The target was 8046_t:CDS:1 from Glomeromycetes, possibly just one domain of it.

Target sequence: MNNSTTSVSTSSVAKGNEFEAKVLKTLRNMNIDCQRVRELEAHRGRRLSGGDGGVDIFGNHDEYLILVQCKNYTTAKVGVGEIDAFEGVMSRYPRNTTIGIFISSAKDGYSRPAIARGELSKYNMLLTNMLDMCQDIPGYLSRKLKDDSVAEKSRKIEEIILALDQDQKRKIEALEEKIATM

Starting minibinder: MDKFDKIIELLEKIERKLERRERSRERNPDLNLDIFADIFEAFDDLSELAKDASIKELLEYALEILKRFKPKNPFFRHMLKQIIEHILDKAEEK

Predicted structure:
Amino acid sequence: MNNSTTSVSTSSVAKGNEFEAKVLKTLRNMNIDCQRVRELEAHRGRRLSGGDGGVDIFGNHDEYLILVQCKNYTTAKVGVGEIDAFEGVMSRYPRNTTIGIFISSAKDGYSRPAIARGELSKYNMLLTNMLDMCQDIPGYLSRKLKDDSVAEKSRKIEEIILALDQDQKRKIEALEEKIATM
Amino acid sequence: MDKFDKIIELLEKIERKLERRERSRERNPDLNLDIFADIFEAFDDLSELAKDASIKELLEYALEILKRFKPKNPFFRHMLKQIIEHILDKAEEK
């Protein structure tokens, strides 16, 4: 005798939402202070412009803004076009102090051209997956904390801010003169 | 309202909310959502402003932010450094 229980398949939107929630929890376990953009939008009762621009999770870790895009593809691979779109998103944020993380559900979730494009990007971009993210993300963050060029730019900007506290007239006059000669 | 004036108002709101969070003895999840939403919008609005701004206008915006804010909160100070970096990056790209 057949005793079948028919279950309704979870929609692709619901599965994507569940994947994003799992990614969020994993990132928070890495001490990344982050929120889902849809939670920010729900809190405000409206869409935020960046939400349409391909950021699923927005956060902060030390001196870095963290932008995350999640893709829960079952059969397709993330292509070059999706990496190009993510570069467009990243261009809206400070290049040296922003890390973009693209996360596929599948371990082999990227086409070879997509991998190559991500590696050649001028942006701090990491392509990873649900299985490897616990090793890939902390390793990437550790390497970026050792990057002397980012530390040098941060020190230069801090020097400007501190000089304004100590001798604002001279620094303001120098910047105003630079603007006037342009 | 001027797009830059809106950004300045957002930065002022973020500073006040960070001060409230610092003084609070208890975590307030709604305050944290409010802060992140303001930060997210500030960078979005800045990016929209920068699309049409000249190099000179971008430098003037950076100067006005530096004149306006005397950041004591370390998180806010860091965020201002990121905003200034972004403005300077956009000016360099033009």

All structures and changes in binding described here were predicted, and none was measured.

The first variant combined D34Y and D44E. Binder D34 had hydrogen-bonded to target H43 and formed a salt bridge with R44, while binder D44 had engaged target S49 and R92. The pair was predicted to be deleterious, so the starting design remained the incumbent. E44 kept the R92 salt bridge, but Y34 found no steady partner and its neighbors lost their packing on H43. Removing the acid beside R44 was the likelier cost.

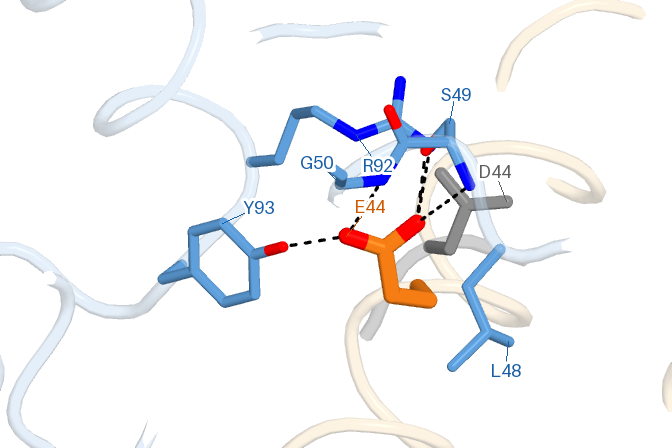
D44E near target S49, R92 and Y93, with the old side chain gray, the new one orange and target residues blue. Here and below, any dashes link polar atoms that lie close in one sampled model; some don't hold up in repeat predictions, and the text doesn't count them.

Next came K56E and L63A, at helix 3 positions with no steady target contact. Predicted affinity was higher, and this variant became the incumbent. Neither new residue made a steady contact either, and although binder L33 gained packing on target L40, the contacts did not really explain the improvement.

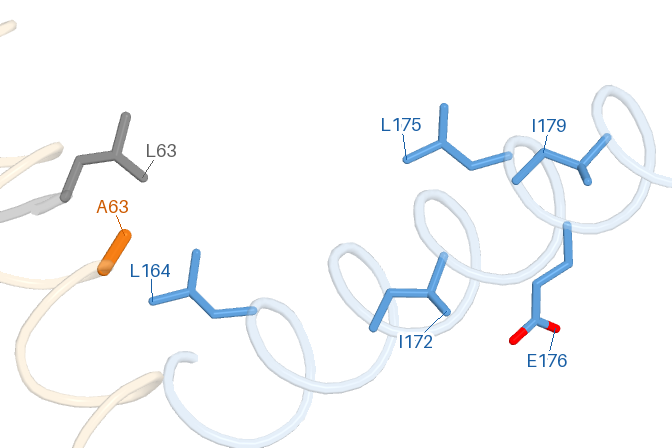
L63A with target L164, I172 and L175.

L33I and H86Y changed a helix 2 leucine lying against target Q35, E39, L40 and H43, and a helix 4 histidine that rested on R92, Y93 and P94 and hydrogen-bonded to the R92 backbone. The combination was predicted to be neutral and was not kept. I33 retained most of the leucine's contacts, and Y86 covered the same patch without the hydrogen bond, suggesting that this bond was dispensable.

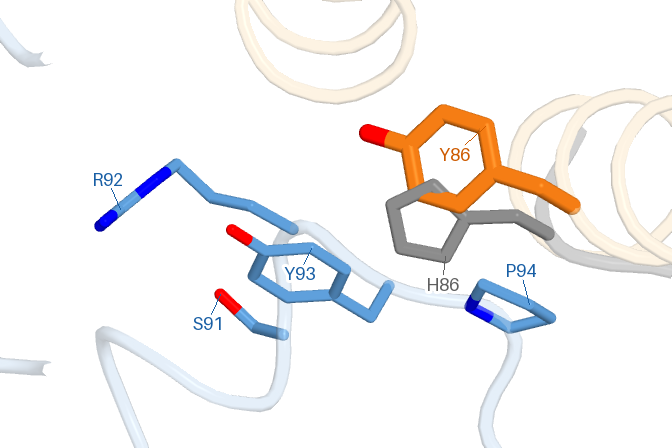
H86Y against target R92, Y93 and P94.

F40V, F43R and A63G were tried together. On helix 2, F40 had nestled among target V37, L48, G50, V55 and F58, and F43 against L65, Y93 and P94; A63 had no steady partner. This was a far poorer predicted binder, and its pose shifted. V40 reached only L48 and F58, while R43 scarcely met the old patch. Shrinking one hydrophobic anchor and charging the other probably did the damage, though glycine may also have weakened helix 3.

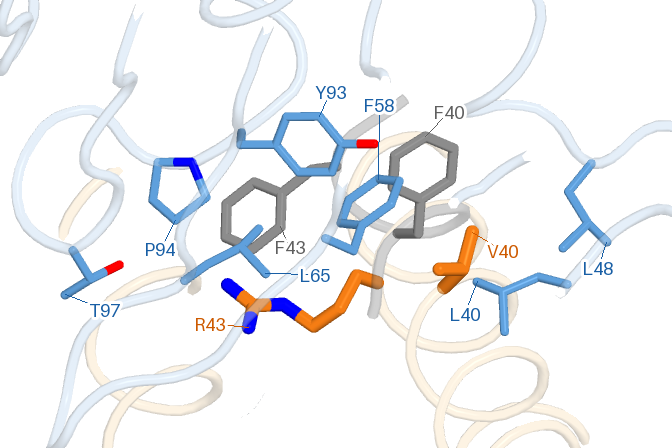
F40V and F43R with target L48, F58, L65, Y93 and P94.

H78N, Q82N and E85Q all fell on helix 4. H78 had hydrogen-bonded to the target E63 backbone, Q82 to E63 and T97, and E85 to N96 and T97. The set was computed to be unfavorable. N78 bonded to the D62 backbone instead, N82 lost the bond to the T97 backbone, and Q85 made no hydrogen bonds to the target. Thinning this polar network plausibly accounted for the decline.

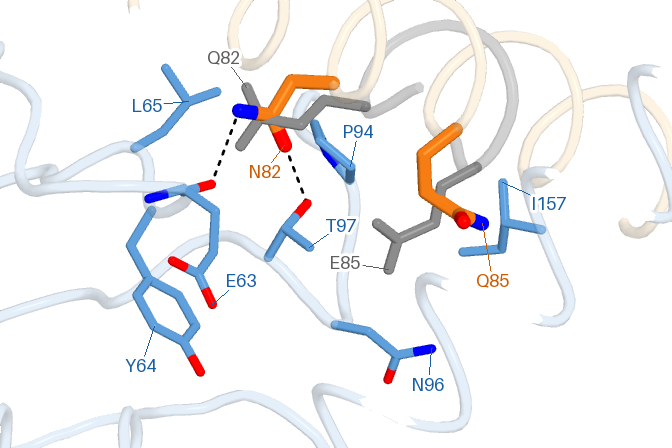
Q82N and E85Q near target E63, N96 and T97.

Another variant carried F36R, F40W and R77N. Binder F36 had lain across target D33, Q35, L40, F58 and G59, F40 had filled its hydrophobic site, and R77 had only grazed target E158. These mutations were predicted to diminish binding. R36 nevertheless gained a salt bridge to D33 and hydrogen bonds to Q35 and N60, and W40 kept most of the old packing, while N77 had no steady partner. The new polar bonds may not have repaid the cost of placing a charge against L40 and F58, or tryptophan may have fitted less well.

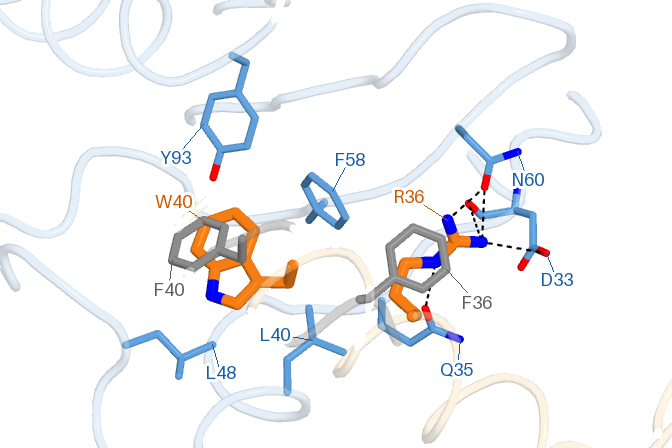
F36R and F40W with target D33, Q35, L40, L48 and F58.

H78K, M79L and H86F returned to helix 4, where H78 had contacted target E63, M79 had no steady partner, and H86 had sat on R92, Y93 and P94. The trio was predicted to boost binding and became the incumbent. K78 hydrogen-bonded to N60 while staying against E63, L79 made no steady contact, and F86 covered the histidine's patch. A positive charge near E63 and a less polar ring on Y93 and P94 were both plausible gains, but neither was isolated.

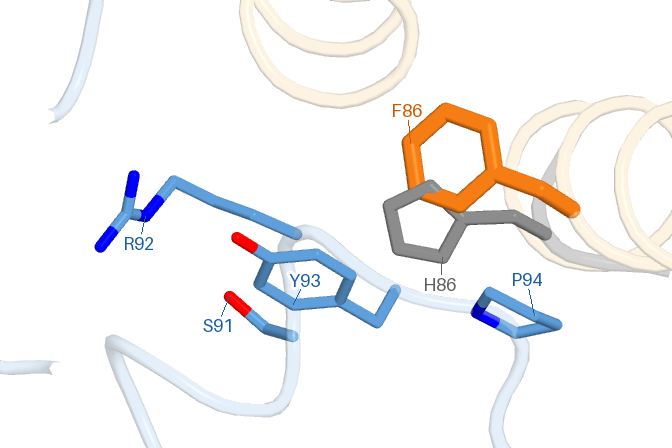
H86F beside target R92, Y93 and P94.

D34A, F43L and L66R replaced the binder's link to target H43 and R44, its ring on L65, Y93 and P94, and a helix 3 leucine touching I161. Predicted affinity was much lower. A34 only brushed its former partners, L43 traded P94 for F58, and R66 had no steady contact. As with D34Y, neighboring packing on H43 disappeared, which again pointed to the aspartate, although the other two mutations could have contributed.

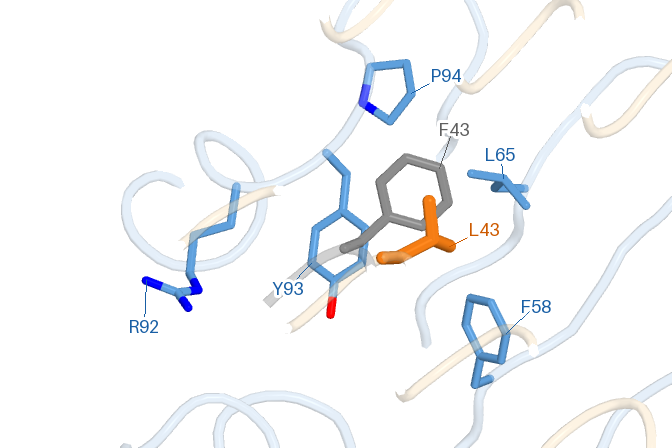
F43L among target F58, L65, Y93 and P94.

K70R, in a loop, and R77Y, on helix 4, altered residues without steady target contacts. The change was predicted to be neutral, and the incumbent stayed. R70 formed a salt bridge with target D165 and Y77 a hydrogen bond with E158. Such peripheral bonds may add little because water competes for the same groups.

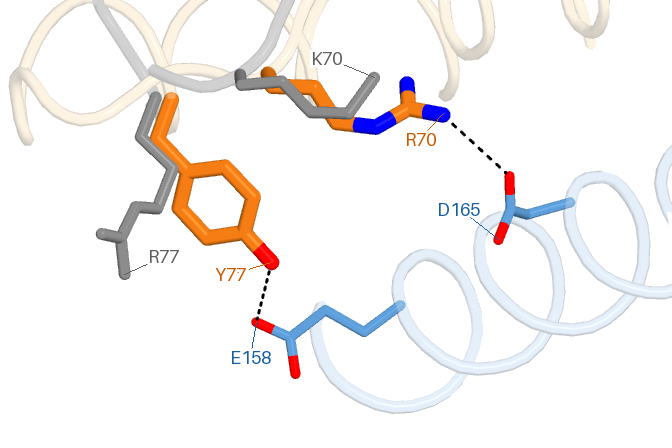
K70R and R77Y with target D165 and E158.

K70R was then combined with E48D and Q82N. Of the original residues, only Q82 had steadily engaged the target, bonding to E63 and T97 and leaning on L65 and P94. The result was computed to be strongly unfavorable. D48 and R70 made no steady contacts, while N82 lost the glutamine's packing and its bond to the T97 backbone. Binder K78 also let go of target N60. Asparagine, one methylene shorter, seemed unable to span the site as fully.

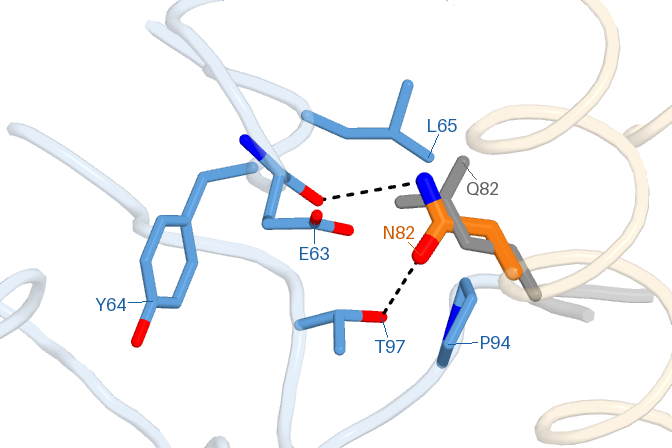
Q82N with target E63, L65, P94 and T97.

K67N paired with Q82N changed a noncontacting helix 3 lysine along with that same glutamine between target E63 and T97. Predicted affinity again fell steeply. N67 had no steady partner, N82 kept only a bond to T97, and binder K78 and E85 lost their hold on target N60 and N96, respectively. This strengthened the case against Q82N, though it was never tested alone.

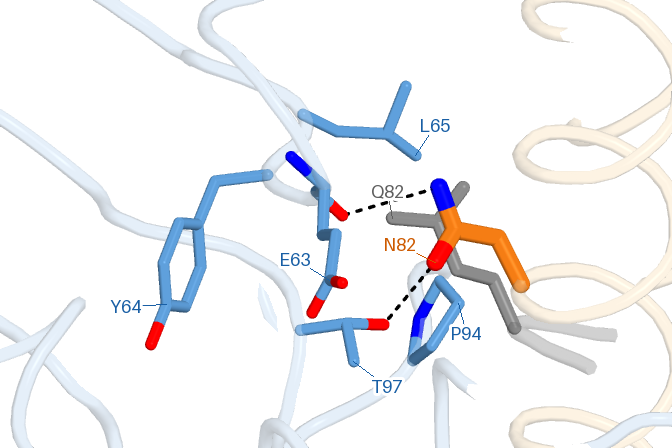
Q82N beside target E63, Y64 and T97.

D30Q, A37W and L66K affected an aspartate resting on target H43, a helix 2 alanine tucked against L40 and R44, and the leucine on I161. The variant was predicted to be highly deleterious. The pose moved, Q30 lost H43 and K66 lost I161, while W37 spread onto target E41, L48 and F58. The bulky ring may have displaced helix 2, so a wider footprint need not have meant a better fit.

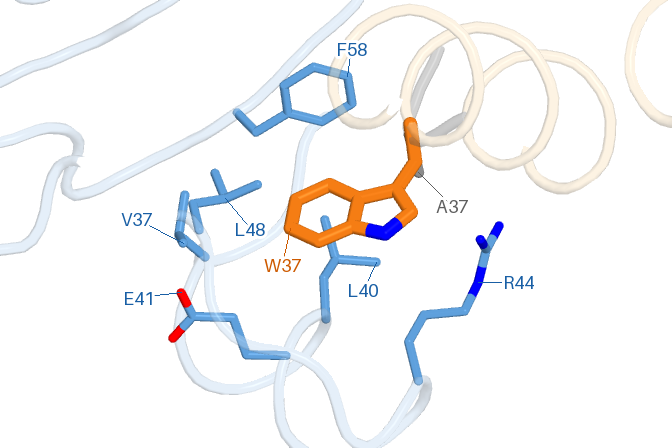
A37W near target L40, R44, L48 and F58, with the old binder laid onto the new pose.

F40K, P71G and Q82N changed the phenylalanine in the target's V37, L48, V55 and F58 site, a loop proline with no steady contact, and the glutamine bridging E63 and T97. This was a poorer predicted binder. K40 touched only V37 and F58, N82 lost E63, and G71 stayed free of steady contacts. Lysine probably suited the greasy site badly, but its effect could not be separated from the others.

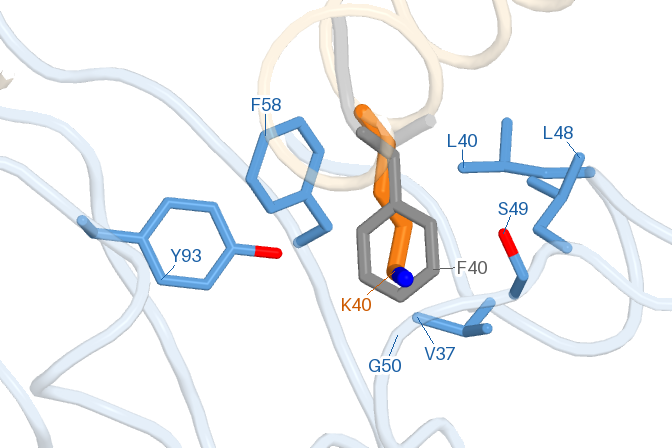
F40K with target V37, L48 and F58.

F75Y, K78I and I84L were made on helix 4. F75 had leaned on target N60, K78 had engaged N60 and E63, and I84 had just skimmed I157. Predicted affinity was essentially unchanged, and the mutations were not adopted. Y75 and I78 both lost N60, I78 still lay against E63, and L84 grazed I161. Binder Q82 also lost its bonds to T97, which suggested that neither those bonds nor the N60 contacts were essential.

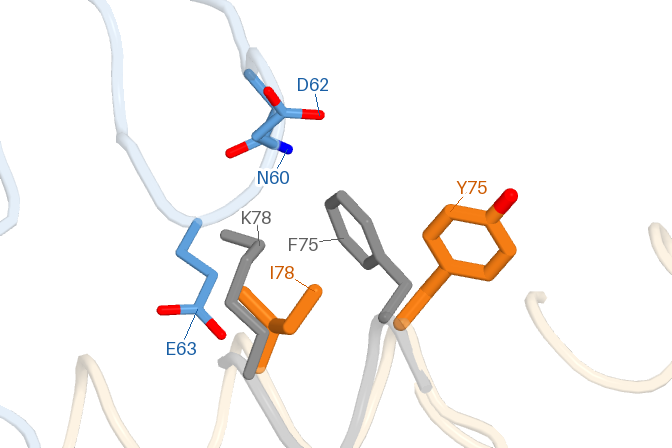
K78I and F75Y near target N60, D62 and E63.

A37W was also tried with A63H. Binder A37 had fitted against target L40 and R44, while A63 had hardly reached Q168. The pair was predicted to diminish binding sharply. H63 now touched Q168 and W37 extended to target E41, R46 and L48, but binder D34 lost its backbone hydrogen bond with R44. Both A37W variants had fared much worse, consistent with too little room for tryptophan.

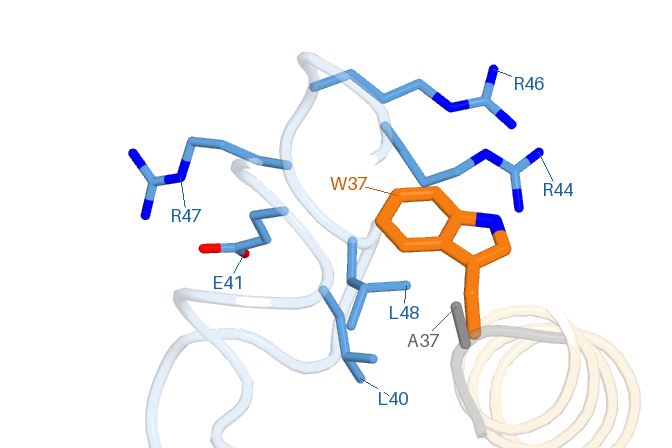
A37W among target L40, E41, R44, R46 and L48.

The best design overall carried K56E, L63A, H78K, M79L and H86F. It was a far better predicted binder than the starting design, with a confidently modelled interface.

Final sequence: MDKFDKIIELLEKIERKLERRERSRERNPDLNLDIFADIFEAFDDLSELAKDASIEELLEYAAEILKRFKPKNPFFRKLLKQIIEFILDKAEEK

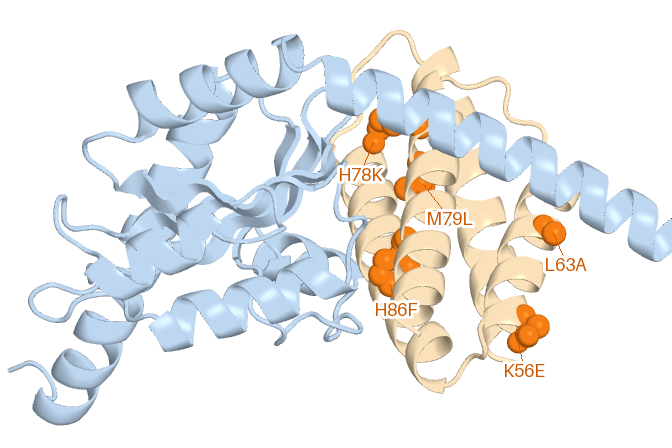
The final complex, with the target pale blue, the binder pale orange and side chains that differ from the start as orange spheres.

Since mutations always came in groups, the preferences at single positions were inferences. On binder helix 2, the predictions favored phenylalanines at 36, 40 and 43, covering the target surface formed by V37, L40, L48, V55, F58, L65, Y93 and P94. They also favored a small residue at 37 and aspartate at 34, facing target H43 and R44. Acids at binder 38, 41 and 44 complemented target R44, R46 and R92 in the final model.

On helix 4, the predictions favored glutamine at 82, probably for its reach and packing as well as its hydrogen bonds, E85 beside target N96 and T97, and an aromatic ring at 86 over R92, Y93 and P94. Positions 75 and 78 seemed more forgiving. On helix 3, they favored keeping hydrophobic L66 against target I161.

They disfavored positive charges at the binder's hydrophobic positions 36, 40, 43 and 66, smaller side chains at 40 or 82, tryptophan at 37 and loss of the acid at 34. Extra polar bonds at the rim brought no clear predicted benefit.